Scientist: The target is a DUF2505 domain-containing protein from Mycobacteriaceae: MSKRTVSTVNFPAPAEKIYQDFASRDYWETLMSAYGWLTPVSEIHTFIVTDDGIDVVLKQNLPRIYLPPIAQKVMLTDMVITRVQHFAPFDHRKGSAIGSYGASVPAGPGSFTGVCTLTDTDQGSQLKLSSTCKVYIPFIGGKLEDLILYHLGDLFRVEEGFIADWISKHH

The starting minibinder is: MKKPFGLSKDDLKEIMREFLKRFKGSKEGKKYTIFIIAILVLFQRFEGDFDDEMEELMEKLAEVVQENQ

Predicted starting complex, target first:
């Protein structure tokens, strides 16, 4: 019942430069600000850069007061999406880095995870992402997985546009 | 293409109706319904306002939660 999608994002900058962007708190702060239209209260919960790589935890919050009245009647807390991102140390010999990510909502009957690889290309670099979604609801879980992954593709398009804009201003 | 098939508001309505058919009155339906309502709210912010039928289905989903409180 799990569903999977693969996406590729190309950058006009070397992989090492993109890795340095991911190792910058300003990058993630700008990304959270860019999500104001969907999750007005978004923040960096954790941002750690060490010799073991980059670890980021993001809290993308749609406060309960922004929900339609009918949803407020049944939802007792804010809608907080927790996103986790990890990048292993940049491999200077290969010009690449591998990473992983996940997303969740409180008490949600599902999982969303992914792996990614940032590599050099002739024109700059690319990030390949492989995402898996599972929804543990009988009869309709497969349809919800399709819906979530379809809109995730749209979200990746939005983030792709954000990254391109970031690159034009910082590289 | 990255889009294996398109989902429309009609497909979403079908999912909501099938869910109500199978889970109305069940204890498992309460937690599933809360998750579905959360997804629908995100879709509304992503796709735009609900039509009258979507709002009606949302109210039926909320009744599932309230019936089991």
């Amino acid at each position: 019942m799990s569903k999977r999608t693969v996406s590729t994002v190309n950058f006009p900058a070397p992989a090492e430069k993109i890795y340095q962007d991911f190792a910058s708190r300003d990058y993630w702060e700008t990304l959270m600000s860019a999500y104001g239209w969907l999750t007005p209260v978004s923040e960096i919960h954790t941002f750690i850069v060490t010799d073991d790589g980059i670890d980021v935890v993001l809290k993308q919050n749609l406060p309960r007061i922004y929900l339609p009245p009918i949803a407020q009647k049944v939802m007792l807390t804010d809608m907080v999406i927790t996103r986790v991102q990890h990048f292993a140390p940049f491999d200077h010999r290969k010009g690449s880095a591998i990473g992983s990510y996940g997303a969740s909502v409180p008490a949600g009957p599902g999982s969303f995870t992914g792996v990614c690889t940032l590599t050099d290309t002739d024109q700059g670099s690319q990030l390949k992402l492989s995402s898996t979604c599972k929804v543990y609801i009988p009869f309709i879980g497969g349809k919800l997985e399709d819906l979530i992954l379809y809109h995730l593709g749209d979200l990746f398009r939005v983030e792709e546009g954000f990254i391109a804009d970031w690159i034009s201003k910082h590289h | 293409m990255k889009k294996p098939f398109g989902l429309s508001k009609d497909d979403l309505k079908e999912i909501m109706r099938e869910f109500l058919k199978r889970f109305k009155g069940s204890k498992e339906g309460k937690k599933y319904t809360i998750f579905i309502i959360a997804i629908l709210v995100l879709f509304q912010r992503f796709e735009g306002d609900f039509d009258d039928e979507m709002e009606e289905l949302m109210e039926k989903l909320a009744e599932v939660v309230q019936e089991n409180q």

Where do they meet?

Colleague: On a largely hydrophobic surface. Binder helix 1 lies along target I140, L144 and L147. Helix 2 spans target P109, I137, M79, W37 and H151, and helix 3 covers target I70 and V74. Every structure and binding verdict here is computed, not measured.

Scientist: In helix 2, binder F43 rests on target H151. Is F43Y expected to keep, gain or lose binding?

Colleague: Likely to keep it, so the start remains our reference. Tyrosine makes no steady contact, while binder L42 picks up target L38. The original ring contact seems dispensable.

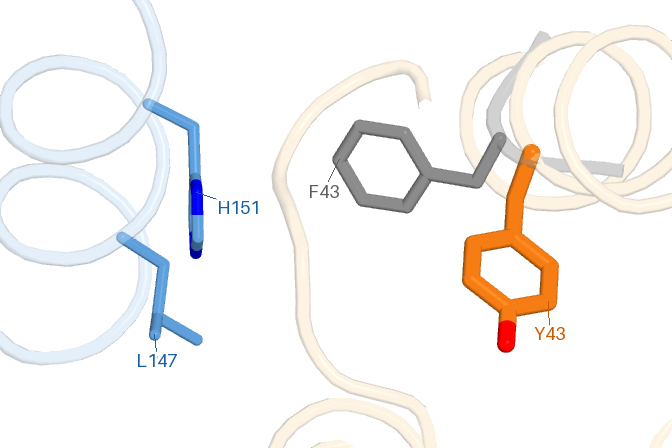
F43Y near target L147 and H151, with the old side chain gray, the new one orange and target residues blue. Dashes in these pictures mark polar contacts in a single prediction; some don't hold up in repeat predictions, and the text doesn't count them.

Scientist: Binder R22 touches target F139, E59 touches target I70, and R45 meets target L62 while hydrogen-bonding to the backbone of target W37 and L38. Does R22L/R45L/E59A damage the interface?

Colleague: Yes, binding likely suffers. Both leucines retain packing, but A59 only grazes target I70. Leucine cannot replace the hydrogen bonds of R45, a plausible cause.

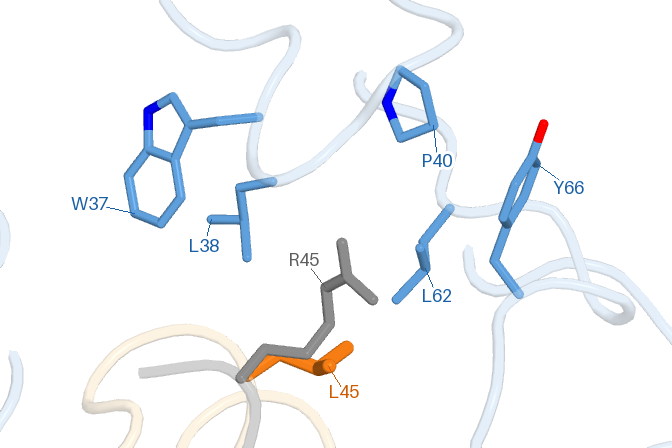
R45L near target W37, L38 and L62.

Scientist: Binder Y32 covers target P109, I137 and P138, L42 meets target M79 and I81, and E47 hydrogen-bonds to target H151. Does Y32V/L42F/E47L leave binding intact?

Colleague: No, it is predicted to impair binding. V32 keeps only target I137 and L47 has no steady partner, although F42 adds target L38 and T39. Losing tyrosine's broad cover may outweigh that addition.

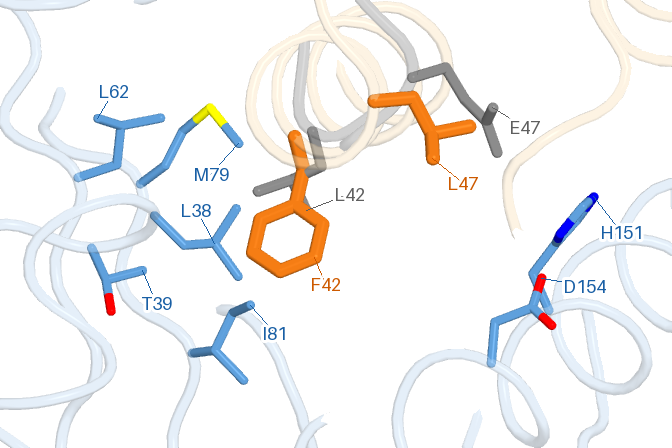
L42F/E47L near target L38, M79, I81 and H151.

Scientist: Binder F23 lies against target I137 through F139, F35 against target V105, G108, P109 and I137, and F43 against target H151. Can I order F23Y/F35S/F43P without worrying about losing binding?

Colleague: No, binding likely drops. No reliable bound arrangement emerges. Serine may leave a hydrophobic patch uncovered, and proline may distort helix 2.

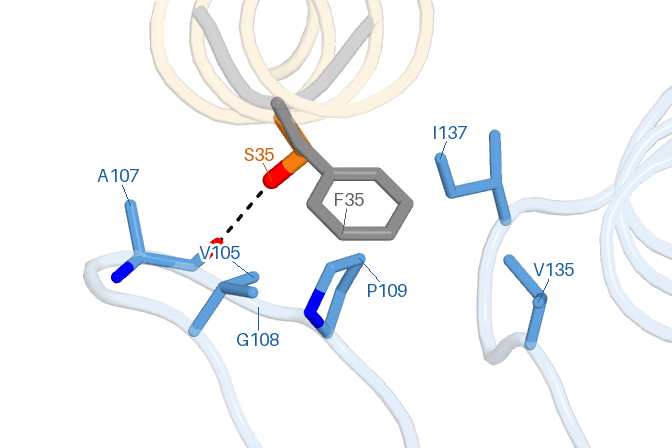
F35S near target V105, P109 and I137.

Scientist: Binder K3, early in helix 1, touches target Y150. Is the binder improved by K3V?

Colleague: It appears not; predicted binding is about the same. Valine has no lasting contact, suggesting that lysine's packing contributes little.

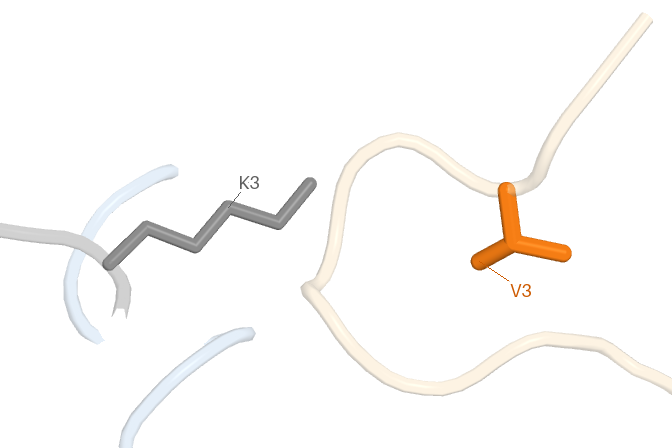
K3V, with the old binder laid onto the new pose and no target residue close enough to draw.

Scientist: Binder R22 meets target F139, F35 covers the patch around target P109, and A38 touches target M79. Would R22A/F35H/A38V hurt the binder's grip?

Colleague: Yes, it is expected to weaken binding. H35 hydrogen-bonds to the backbone of target A107 and G108, V38 shifts to target V105, and A22 hardly reaches target F139. The polar bonds may not repay the lost hydrophobic packing.

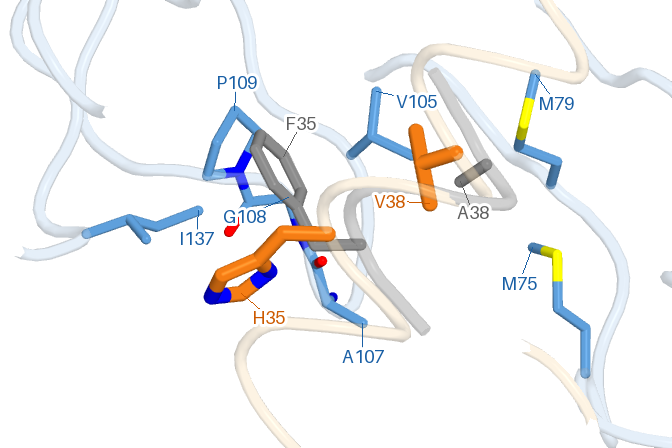
F35H/A38V near target M79, V105, A107 and G108.

Scientist: Binder E18 touches target I140, V41 meets target P68 and M79, and Q66 meets target V74. Should E18L/V41P/Q66A keep, gain or lose binding?

Colleague: It is likely to lose binding. Its placement is too uncertain to read contacts from, but proline lacks a backbone amide hydrogen and could disrupt the middle of helix 2.

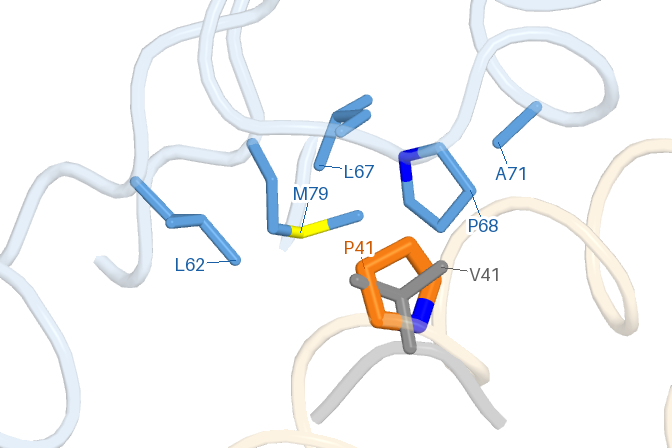
V41P near target P68 and M79.

Scientist: Binder L12 sits on target L147, I37 on target A71 and M75, and F43 on target H151. Can you tell me whether L12I/I37L/F43E damages the interface?

Colleague: Yes, predicted binding suffers greatly, and no convincing complex forms in the model. Glutamate may be costly beside hydrophobic surface, though the altered branching at 12 and 37 could also matter.

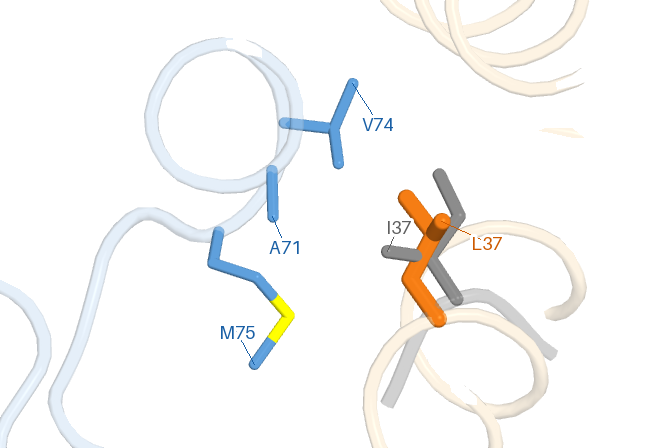
I37L near target A71, V74 and M75.

Scientist: Does F43M alone, replacing that ring against target H151, leave binding intact?

Colleague: Yes, essentially untouched in the prediction. Methionine reaches target L147 as well as H151, so the position seems to accept various large, uncharged side chains. The start is still the reference.

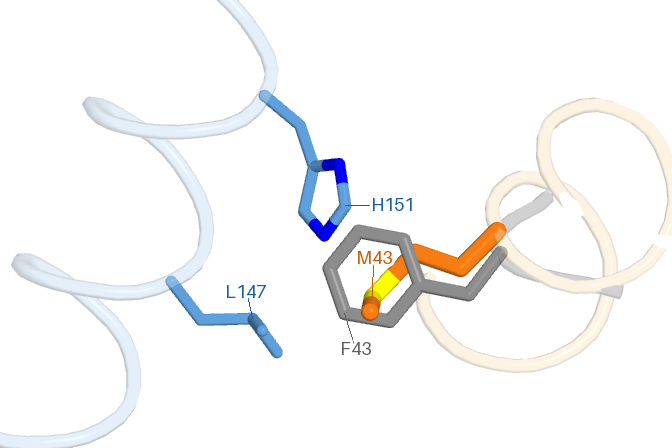
F43M near target L147 and H151.

Scientist: Binder L7 has no steady contact, I36 grazes target I140 and L144, and R45 bonds to the target backbone. Can I order L7Y/I36P/R45Y without risking binding?

Colleague: No, binding likely drops sharply. This mutant cannot be placed with confidence. Proline within helix 2 and the removal of arginine's hydrogen bonds are both plausible causes.

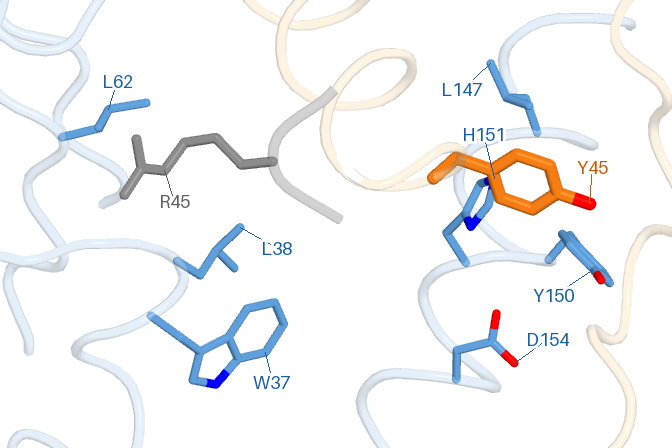
R45Y near target W37, L38 and L62, with the mutant laid onto the earlier design's pose.

Scientist: Binder loop residue F23 touches target I137 through F139, F46 meets target W37, D154 and L155, and A62 meets target I70. Is the binder improved by F23N/F46M/A62V?

Colleague: It appears so in the prediction, and this becomes the reference. N23 loses steady contact, M46 lies against target W37 and H151, and V62 spans target I70 and V74. Binder M1 and P4 also reach target V158. Flexible methionine and the larger valine may fit better, but no change is isolated.

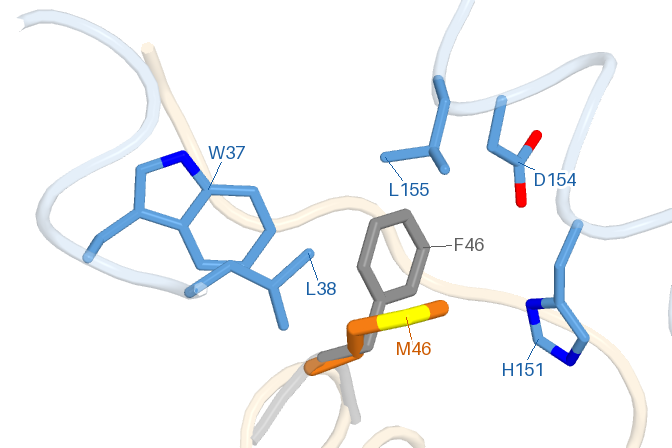
F46M near target W37, H151, D154 and L155.

Scientist: Binder F35 now covers target V105, P109 and I137, V65 touches target V74, and Q69 brushes target K73 and V74. Would F35L/V65A/Q69M hurt the grip?

Colleague: Yes, modelled binding weakens. A65 and M69 both touch target V74, but L35 keeps only target P109. Leucine may be too small to bridge these target loops as the ring does.

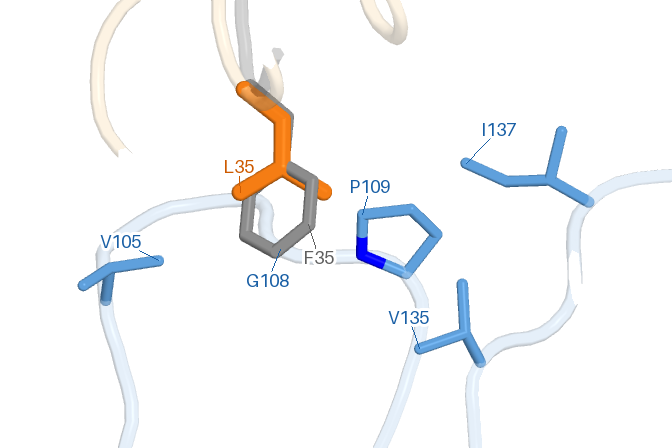
F35L near target V105, P109 and I137.

Scientist: Binder P4 touches target W37 and V158, A38 touches target M79, and E47 now has no steady partner. Is P4R/A38G/E47L expected to keep, gain or lose binding?

Colleague: Likely to gain it, and all three changes join the reference. R4 hydrogen-bonds to target Y150 and forms a salt bridge with target D154. L47 rests on target H151, while G38 makes little contact. Adding a positive charge and removing a negative one may suit the surroundings of target D154.

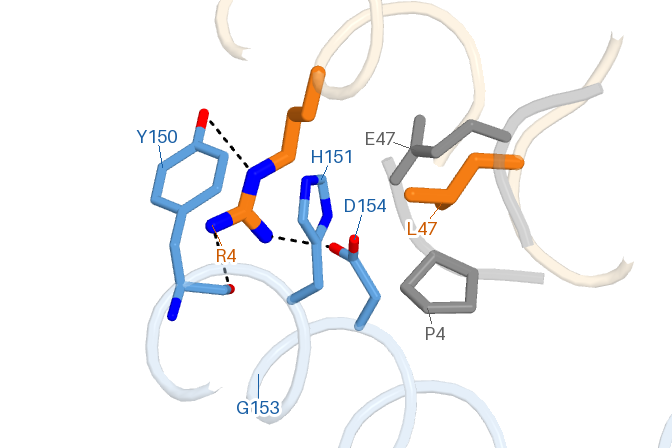
P4R/E47L near target Y150, H151 and D154, with the old binder laid onto the new pose.

Scientist: Binder R22 meets target F139, M46 now sits among target W37, L38 and L155, and V62 touches target I70, K73 and V74. Does R22S/M46N/V62F damage the interface?

Colleague: Yes, binding likely suffers badly. S22 still touches target F139, and F62 meets target I70, A71 and V74, but N46 retains only target W37. Polar asparagine probably suits that hydrophobic patch poorly, and the bulky F62 may shift helix 3.

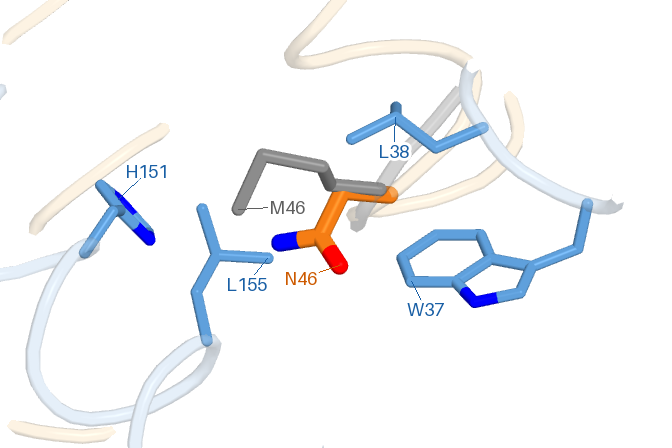
M46N near target W37, L38 and L155.

Scientist: Binder Y32 covers target P109, I137 and P138, R45 bonds to the backbone of target W37 and L38, and V65 touches target V74. Does Y32E/R45F/V65L leave binding intact?

Colleague: No, predicted binding is impaired. L65 keeps its contact, but E32 retains only target I137, and F45 only target L62. As in earlier mutants, the lost ring and hydrogen bonds are likely contributors.

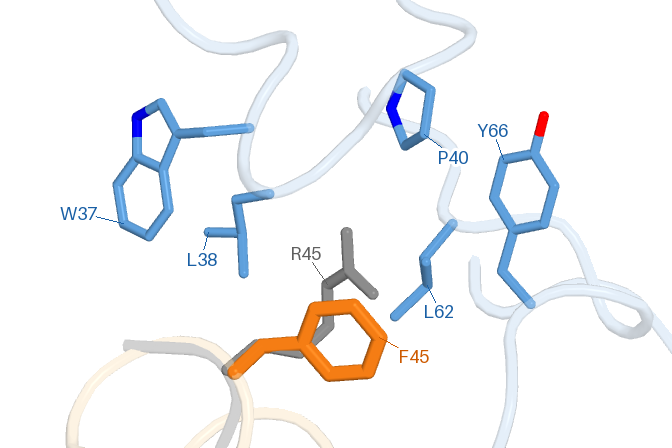
R45F near target W37, L38 and L62.

Scientist: Binder K3 has no lasting target contact in this reference. Can I order K3E without worrying about binding?

Colleague: Yes, binding is expected to improve, and K3E enters the reference. Glutamate has no steady partner either, so the contacts do not explain the gain.

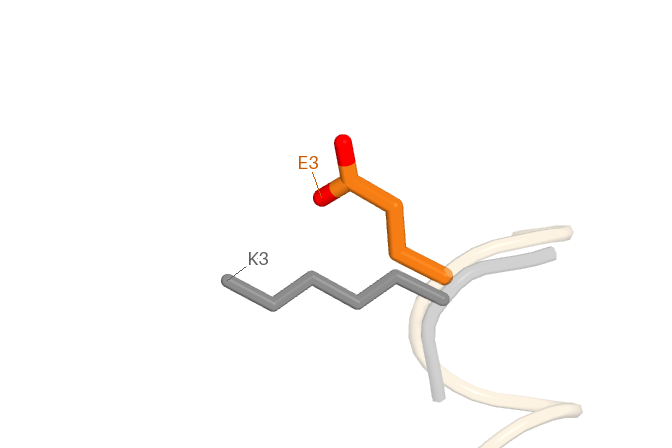
K3E, with no target residue close enough to draw.

Scientist: Binder M58, in helix 3, only brushes target I70. Is the binder improved by M58V?

Colleague: It appears not; computed binding hardly moves, and the reference stays. Valine skims the same residue, suggesting a peripheral position.

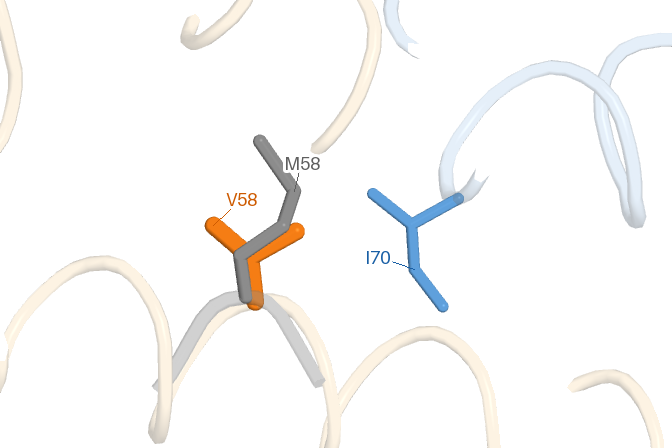
M58V near target I70.

Scientist: Binder R4 lies against target Y150, bonds to its backbone and pairs with target D154. Would R4I hurt the grip?

Colleague: Yes, it is predicted to weaken binding greatly. Isoleucine still touches target Y150, but the hydrogen bond and salt bridge disappear. This single change suggests that packing cannot replace arginine's polar interactions.

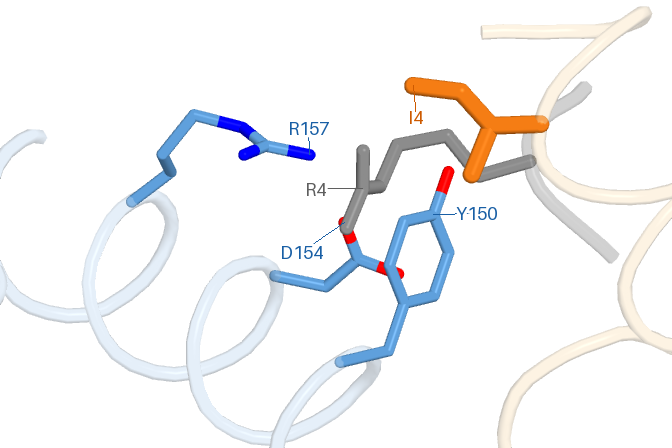
R4I near target Y150, D154 and R157.

Scientist: Which design comes out best overall?

Colleague: The one carrying K3E/P4R/F23N/A38G/F46M/E47L/A62V, predicted to bind far better than the start, with a confidently modelled interface: MKERFGLSKDDLKEIMREFLKRNKGSKEGKKYTIFIIGILVLFQRMLGDFDDEMEELMEKLVEVVQENQ

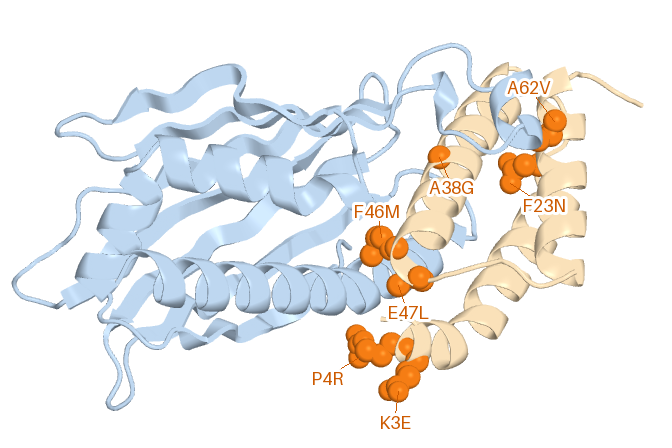
The whole final complex, with the target pale blue, the binder pale orange and side chains that differ from the start as orange spheres.

Scientist: What does this target want from a binder?

Colleague: The predictions favor a hydrophobic face with well-placed arginines. The clearest case is binder R4, against target Y150 and D154. They also favor glutamate over lysine at binder position 3, for reasons the contacts leave open.

Evidence from combined changes is less certain. It favors binder R45 for bonding to the backbone of target W37 and L38, and aromatic Y32 and F35 over target P109 and I137. It also supports nonpolar side chains elsewhere: M46 by target W37, L47 by target H151, and V62 across target I70 and V74. Binder position 43 tolerates phenylalanine, tyrosine or methionine, and 58 tolerates valine.

The predictions argue against replacing either of those arginines, shrinking the rings at 32 and 35, placing glutamate at 43 or asparagine at 46, and putting proline within helix 2.